# Side-chain preferences at an antibody interface with a phage protein

## The target surface

The surface covered by the binder lay in the N-terminal part of a phage tail assembly chaperone-like domain-containing protein, and comprised strand residues, a short helix and neighbouring loops. The binder was an antibody Fv.

Target sequence: MADIKITKDGVSNTISGSMAFAQEAYPTSEGYSHEDVTPTLTSEEVTEEKELQARNWRDSELYRTDSLSLLTDHPKKTEIAAYRVKLRDWPSTSDFPDTRPTL

Starting Fv: VH: QVQLQESGPGLVKPSQTLSLTCSFSGFSLSTPGYLVGWIRQPSGKGLEWLAYIFAKDTAYYNPSLKSRLTISKDTSKNQVSLKITSVTAADTAVYFCARIRLYEDVYWGQGTLVTVSS VL: DIQMTQSTSSLSASVGDRVTITCRASQRIGNFLAWYQQKPGKAVKLLIYYASNLASGVPSRFSGSGSGTDYTLTISSLQQEDFATYFCQQFKSEPFTFGQGTKLEIK

A model of the two together, with the target as the first chain:
Amino acid sequence: MADIKITKDGVSNTISGSMAFAQEAYPTSEGYSHEDVTPTLTSEEVTEEKELQARNWRDSELYRTDSLSLLTDHPKKTEIAAYRVKLRDWPSTSDFPDTRPTL
Amino acid sequence: QVQLQESGPGLVKPSQTLSLTCSFSGFSLSTPGYLVGWIRQPSGKGLEWLAYIFAKDTAYYNPSLKSRLTISKDTSKNQVSLKITSVTAADTAVYFCARIRLYEDVYWGQGTLVTVSS
Amino acid sequence: DIQMTQSTSSLSASVGDRVTITCRASQRIGNFLAWYQQKPGKAVKLLIYYASNLASGVPSRFSGSGSGTDYTLTISSLQQEDFATYFCQQFKSEPFTFGQGTKLEIK
């Protein structure tokens, strides 16, 4: 996975993908030029991206279980409530962001 | 005008292969920058892209499903097909095809329901 | 994978209200974000491309904003036909993932 700078009429944007993908999605026949600008990320930048991704996954799991947590007769009600506590607490644990809570 | 129409079997039994066809008009998939892709939506749930294909037959697949997916095109018929092998109940969804150009110009079909059930 | 999160699963609103729907990316995606409108039995409709550009034929009461990781879709004065489900999608990096959707319901 590379970072490809696409440029048309002096306006540039960067997408993540192969050069082949970038050339097919944004072809030179439509006026695009392409440059591989893949940076070497610092360890801090890598960590920030991991943590952002982990929080968004956690939020999506809280969203997915939100309506289930309100059902009083759901057969897994207690397990879902415990899972949601694990999700909320996860960023403060040593498992964050590398090891996701499981239901 | 751009139009896309999905067709599929409606009902498929578990472990079988699901085959879908997108028939389209108003554009050609031989033109650079155009792609046709497949997206699905299980009932009451979010959208999940599956695969897409460009003019040069280069295909791209959702990695979580890649081993079960095959996308192909027949440019002379203006059709794109998707196969999903070894289906389960989790594959029950509405299946959409869409034409995308430069991610500025997007047209979807109306979708076709496929149910996986014994 | 880049996860797209719409933290609100449903909103209730009345005709004439100003409505804001949010979408957050797990990584920076710049302006590579689209907004879609989905109604049962109808083709999904592109509303906004490149985060802020109004798609052809979309009413001007719709607008998009944001950059980096945080994005909003705004409907300035809600109309009867705007009750639908709204999805964001990123197309910065494969796989091109969608938000879970926000259903806008009549109050």

All structures and binding outcomes described here were predicted computationally, and none was measured. A script chose the substitutions, and each variant was built on and compared with the best design so far, termed the baseline. Binder residues are labelled VH or VL and numbered sequentially along each chain, not by an antibody scheme.

## The VH loops and CDR-L3

VH P32S/L102G replaced a proline in CDR-H1 and a leucine in CDR-H3. Neither had assignable contacts, because the starting Fv could not be placed reliably on the target. The variant was predicted to lose affinity and was discarded. Its placement was also uncertain, so no contact explained the loss, although both substitutions could have loosened their loops.

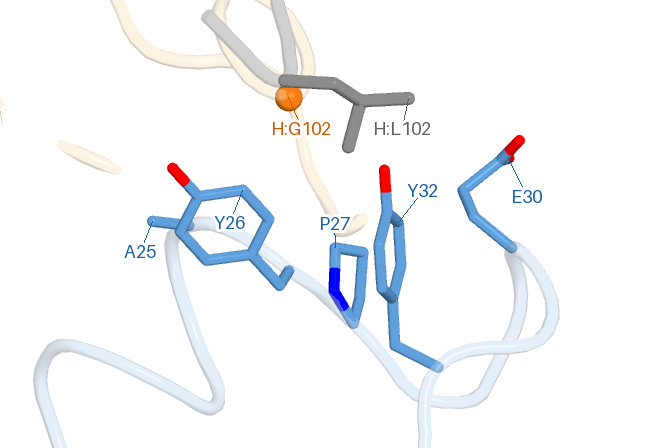
VH L102G, with the old side chain in gray, the new one in orange, and target Ala25, Tyr26, Pro27, Glu30 and Tyr32 in blue. In every panel, a dashed line is a polar contact in that particular model; only those that persist from model to model count as bonds in the text.

VH T58V/VL K92Y altered CDR-H2 and CDR-L3, again at residues without defined partners. Introducing the pair was predicted to raise binding, and it became the baseline. A defined complex emerged, in which VL Tyr92 lay against target Ile15 and Ser16 and formed a backbone-to-backbone hydrogen bond with the latter, while VH Val58 only grazed target Glu24. The aromatic ring plausibly helped seat CDR-L3 along the strand, but the two contributions were not separated.

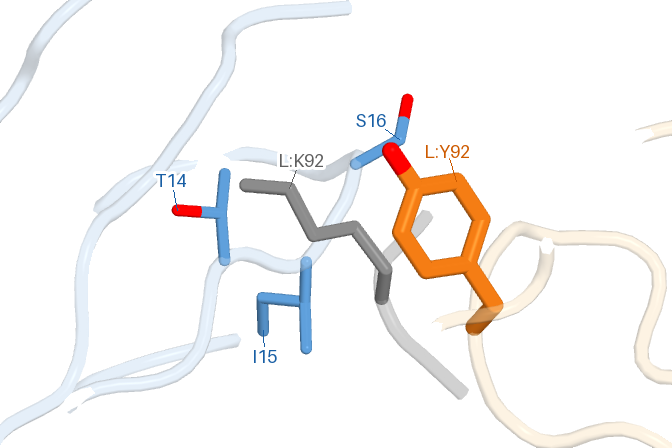
VL K92Y beside target Thr14, Ile15 and Ser16.

## Around the target helix

VH F54H changed a CDR-H2 phenylalanine that rested on target Phe21, Glu24 and Ala25. The variant's predicted binding fell far below the baseline, and the Fv no longer adopted a reliable position. Histidine is smaller and more polar than phenylalanine, and probably matched this largely nonpolar patch of the helix poorly.

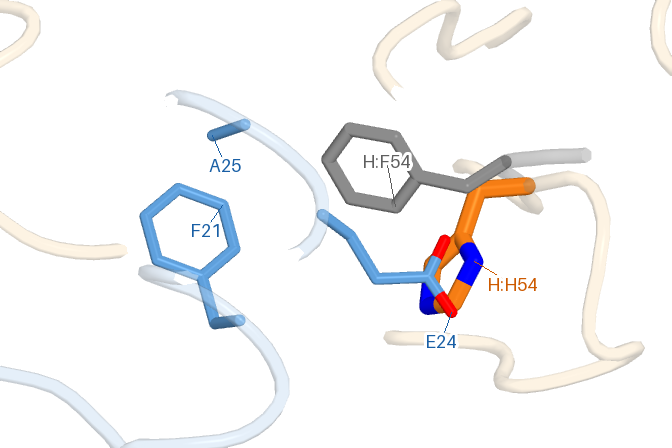
VH F54H laid onto the earlier design's pose, with target Phe21, Glu24 and Ala25.

VH F54D/VL F96W changed the same residue together with a CDR-L3 phenylalanine that also contacted target Phe21. This variant was computed to suffer a large loss of affinity. No dependable complex was obtained. A carboxylate would be costly to bury against the helix, and tryptophan might have crowded the site, so either could have been responsible.

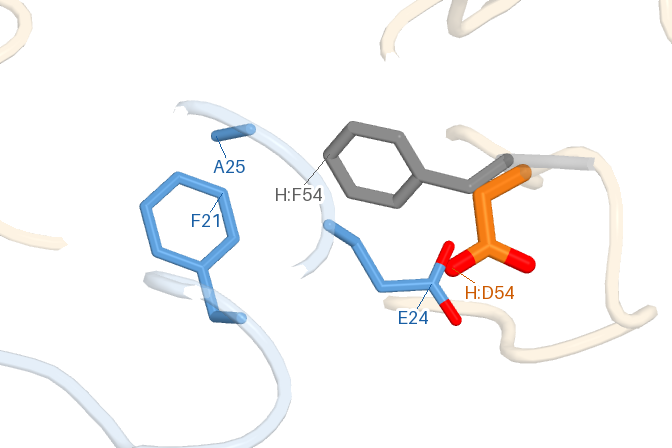
VH F54D superimposed on the earlier design's pose, with target Phe21, Glu24 and Ala25.

VH G33A/Y60R replaced a glycine whose backbone was hydrogen-bonded to that of target Glu24, and a tyrosine that touched target Phe21. Introducing these substitutions was expected to lower binding sharply, and the baseline stood. The binding mode became uncertain. An added methyl group may have obstructed the close backbone approach, or arginine may have brought unwelcome charge to the aromatic patch.

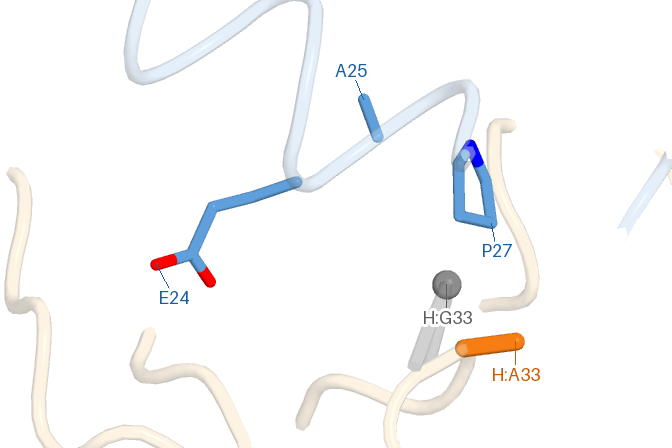
VH G33A laid onto the earlier design's pose, near target Glu24, Ala25 and Pro27.

## CDR-H3 and the loop after the helix

VH V106A shortened a CDR-H3 residue that had no persistent contact with the target. The variant's modelled binding outperformed the baseline, and the substitution was carried forward. Alanine made no lasting contact either, so the contacts did not explain the gain; an indirect effect on loop conformation was possible.

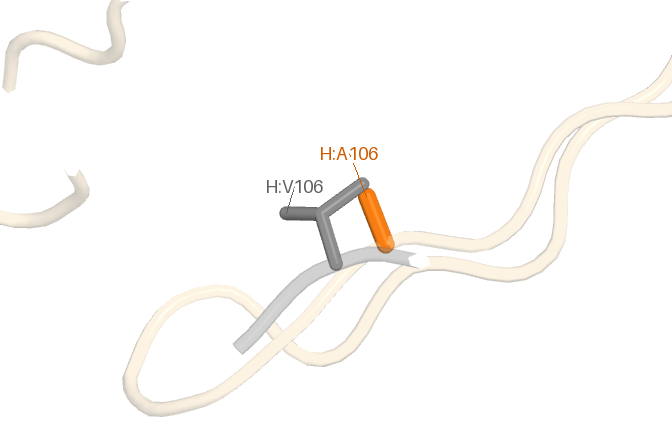
VH V106A, with no target residue close enough to be drawn.

VH R101Y replaced an arginine that formed a salt bridge with target Glu30. The variant lost predicted affinity and was not retained. Tyrosine still touched and hydrogen-bonded to the glutamate, while VH Leu102 gained contact with target Phe21 and VH Tyr103 left target Pro27. A neutral hydrogen bond apparently did not make up for the lost charge pair.

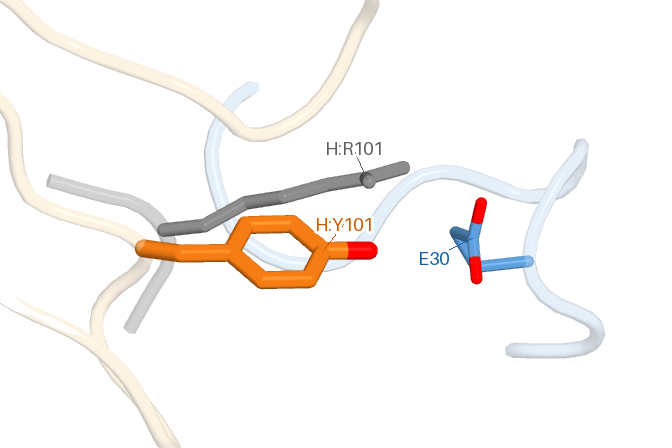
VH R101Y next to target Glu30.

## The helix face and its flanks

VH F54Y/VL F96L added a hydroxyl to the ring lying on target Phe21, Glu24 and Ala25, and exchanged the VL ring on target Phe21 for leucine. Introducing both was predicted to lower binding, so neither was kept. The Fv shifted, placing VH Tyr54 against target Ala20, Phe21 and Glu24, while VL Leu96 stayed on target Phe21. VH Val58 and Leu102 gained helix contacts, but VH Gly33 lost its backbone hydrogen bond, and VH Pro32 and Tyr52 parted from target Pro27 and Phe21, respectively. The rearrangement seemed to cost more than it returned.

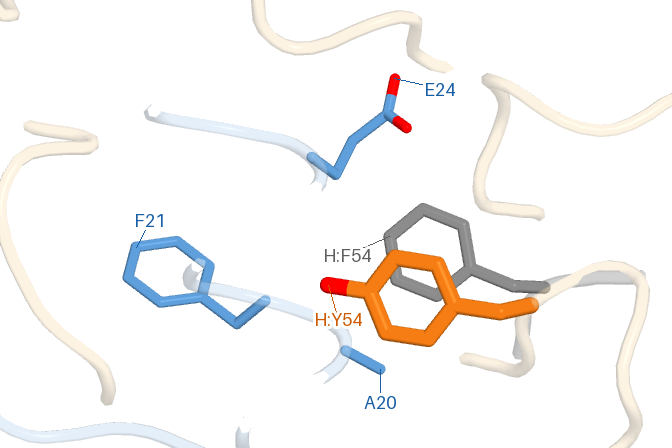
VH F54Y with target Ala20, Phe21 and Glu24, the old binder laid onto the new pose.

VH G33I/Y52F put a branched side chain on the glycine bonded to target Glu24 and removed the hydroxyl from a tyrosine adjoining target Phe21. Computed binding underperformed the baseline by a wide margin, and the Fv could not be placed with confidence. As with alanine, a lack of room at VH position 33 was a plausible cause, though neither replacement was tested alone.

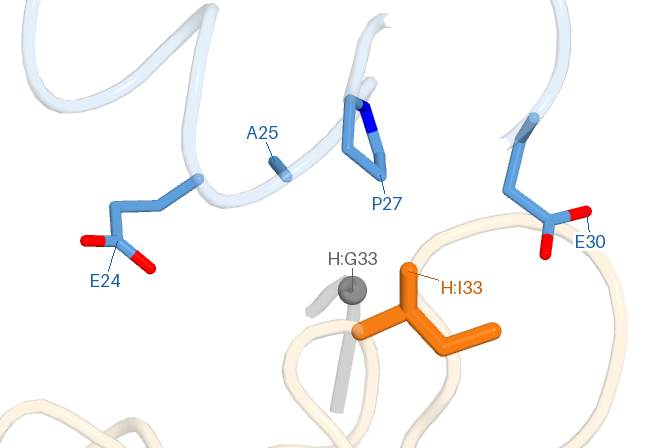
VH G33I near target Glu24, Ala25, Pro27 and Glu30.

VH A59K/Y103P changed a CDR-H2 alanine with no stable target partner and a CDR-H3 tyrosine that lay across target Tyr26, Pro27, Glu30 and Tyr32. The variant was predicted to gain affinity and became the baseline. VH Lys59 found no regular partner, and VH Pro103 only brushed target Tyr26 and Tyr32. The Fv moved, settling VH Val58 against target Ala20 and Glu24 and drawing VH Tyr60 off target Phe21. Proline may have fixed a favorable loop shape, although a contribution from the lysine's charge near this acidic target could not be excluded.

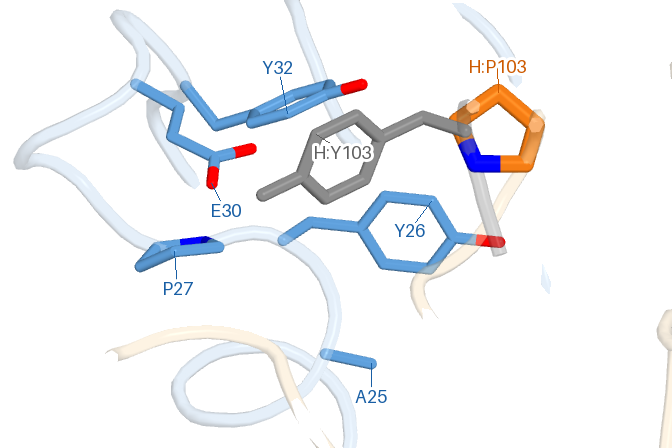
VH Y103P with target Ala25, Tyr26, Pro27, Glu30 and Tyr32.

## CDR-H2 and the strand-facing VL loops

VH V58T/VL N31K restored threonine in place of the valine on target Ala20 and Glu24, and replaced a CDR-L1 asparagine in marginal contact with target Asn13. Introducing the pair lowered predicted binding. VH Thr58 hydrogen-bonded to target Glu24 but no longer touched target Ala20, VH Tyr60 returned to target Phe21, and VL Lys31 remained peripheral. The new polar bond may have been worth less than the valine's nonpolar packing.

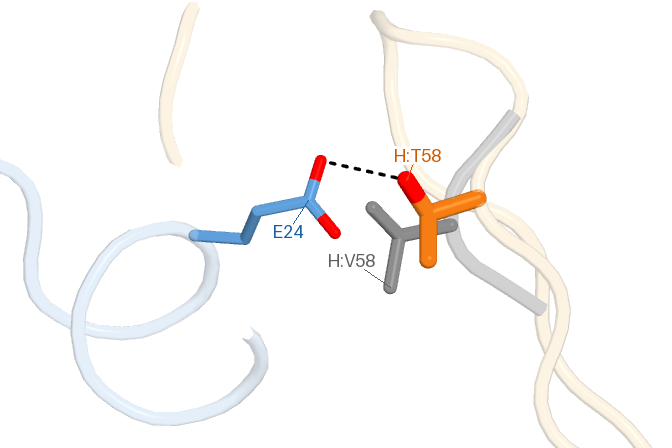
VH V58T beside target Glu24, the old binder laid onto the new pose.

VH D57G/V58T combined the same valine replacement with removal of an aspartate that did not consistently reach the target. The variant's modelled binding fell short of the baseline. VH Gly57 made no lasting contact, while VH Thr58 and Tyr60 behaved as in the preceding variant. VH Lys56 lost contact with target Glu24, and the hydrogen bond to target Asn13 passed from VL Tyr50 to VL Asn31. Loss of the valine or a more flexible CDR-H2 could have accounted for the result.

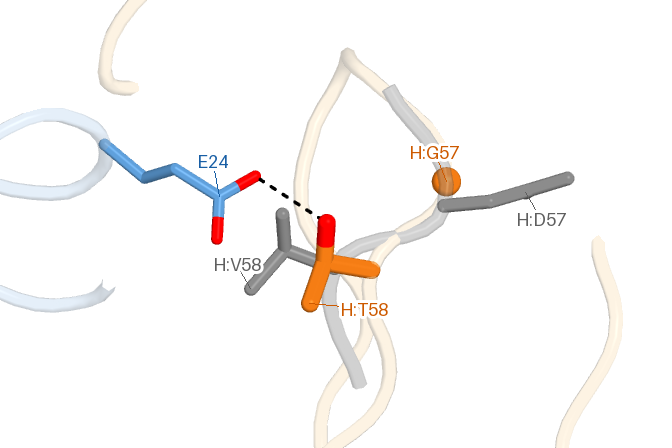
VH D57G/V58T with target Glu24, the old binder superimposed on the new pose.

VH I100V/VL N31K trimmed a CDR-H3 isoleucine without persistent target contact and again replaced the asparagine that grazed target Asn13. This variant was expected to lose affinity and was set aside. Neither new residue engaged the target steadily. VL framework residues Thr5 and Ser7 reached target Arg64 and Tyr63, respectively, but VH Val58 lost target Ala20 and VL Phe32 lost target Ile6. The outlying contacts apparently did not compensate for those lost at the main site.

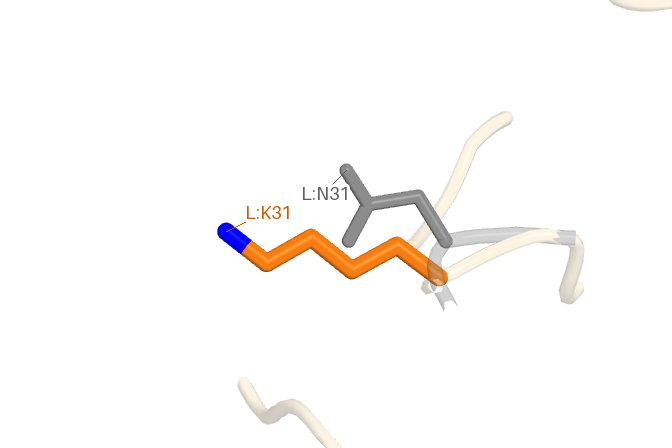
VL N31K, the old binder laid onto the new pose, with no target residue near enough to be drawn.

VH V58T/Y60V replaced the valine on target Ala20 and Glu24 along with a tyrosine that no longer held a stable contact. Introducing them was computed to weaken binding. VH Thr58 touched target Glu24 without a hydrogen bond, and VH Val60 scarcely reached target Phe21. VH Tyr52 lost target Phe21, and VL Tyr50 lost its bond to target Asn13. The recurring decline with threonine suggested a preference for valine, though other substitutions always accompanied it.

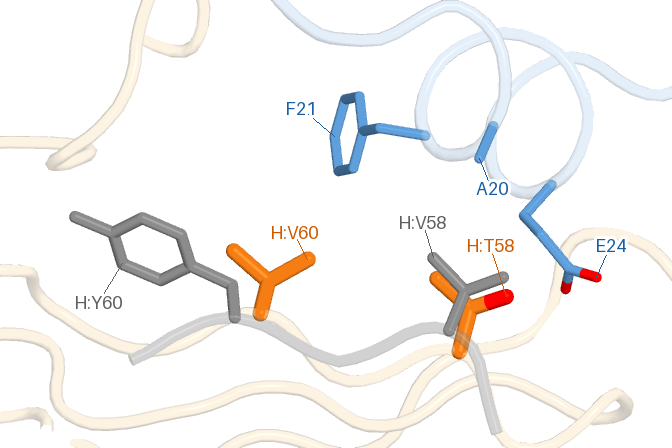
VH V58T/Y60V with target Ala20, Phe21 and Glu24.

## Across the strand, helix and loop

VH F54L/VL Y92K replaced the ring on target Phe21, Glu24 and Ala25 and the ring along target Thr14, Ile15 and Ser16. The variant's predicted binding greatly underperformed the baseline. Yet VH Leu54 kept the same partners, and VH Val58 gained target Phe21. VL Lys92 touched target Thr14 and Ile15, retained the backbone bond to target Ser16 and added a hydrogen bond to the backbone of target Thr14. These contacts hardly explained so large a loss, which may have reflected the value of a broad aromatic face at one or both positions.

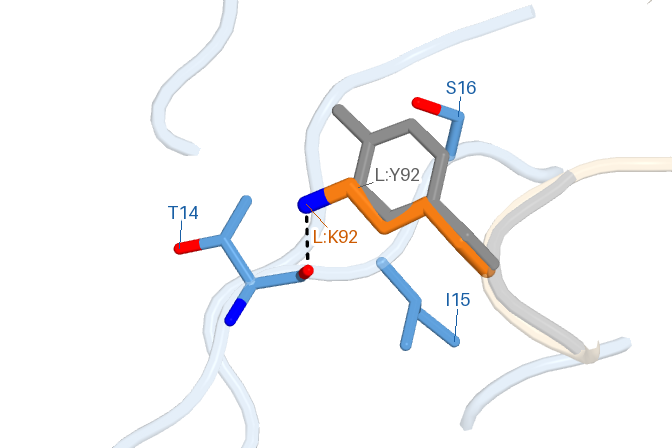
VL Y92K with target Thr14, Ile15 and Ser16, the old binder laid onto the new pose.

VH V58T/P103F exchanged the valine on target Ala20 and Glu24 and the proline that skimmed target Tyr26 and Tyr32. The variant was predicted to lose much of its affinity. In a shifted complex, VH Phe103 covered target Tyr26, Pro27, Glu30 and Tyr32, VH Thr58 hydrogen-bonded to target Glu24, and VH Leu102 reached target Phe21. As with the earlier tyrosine, wider contact at VH position 103 accompanied a poorer prediction, perhaps because loop shape mattered more, although the threonine may have shared the blame.

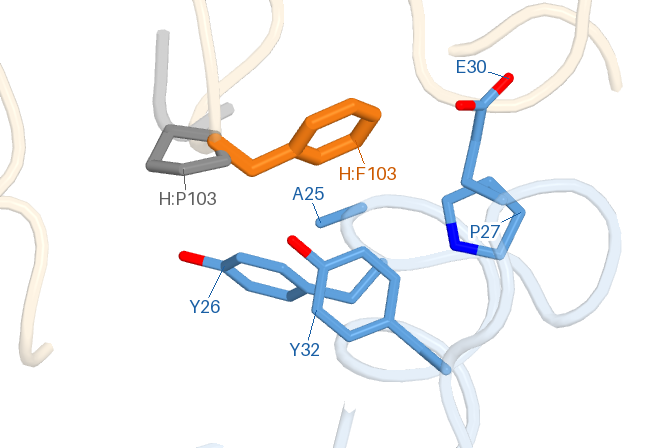
VH P103F with target Ala25, Tyr26, Pro27, Glu30 and Tyr32, the old binder laid onto the new pose.

## The interface as a whole

The best design carried VH T58V/A59K/Y103P/V106A and VL K92Y. It was predicted to bind far better than the starting Fv, although its interface was modelled with only moderate confidence.

Final Fv: VH: QVQLQESGPGLVKPSQTLSLTCSFSGFSLSTPGYLVGWIRQPSGKGLEWLAYIFAKDVKYYNPSLKSRLTISKDTSKNQVSLKITSVTAADTAVYFCARIRLPEDAYWGQGTLVTVSS VL: DIQMTQSTSSLSASVGDRVTITCRASQRIGNFLAWYQQKPGKAVKLLIYYASNLASGVPSRFSGSGSGTDYTLTISSLQQEDFATYFCQQFYSEPFTFGQGTKLEIK

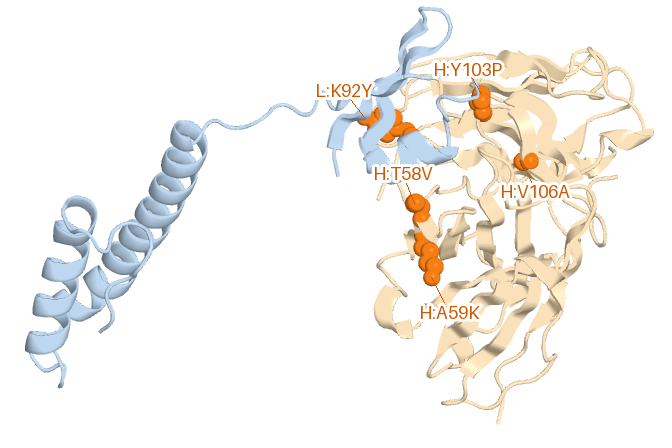
The whole final complex, with the target in pale blue, the binder in pale orange and side chains that differ from the start as orange spheres.

The predictions favored an aromatic cluster of VH Tyr52, VH Phe54 and VL Phe96 around target Phe21, flanked by nonpolar VH Val58 on target Ala20 and Glu24 and by VH Lys56 on the same glutamate. Along the strand, they favored aromatic VL Phe32 and Tyr92, with VL Tyr50 hydrogen-bonded to target Asn13. At the loop, they favored a positive VH Arg101 opposite target Glu30, with VH Pro32 on target Pro27 and VH Leu102 on target Tyr26. Compact residues were preferred at VH positions 103 and 106, despite making little or no contact.

Only VH Phe54, Arg101 and Ala106 were supported by single substitutions; the other preferences were inferred from paired changes or from the final model. Within those limits, the predictions argued against adding a side chain at VH Gly33, placing polar residues at VH positions 54 and 58, neutralizing VH Arg101, or returning lysine to VL position 92 or a bulky ring to VH position 103.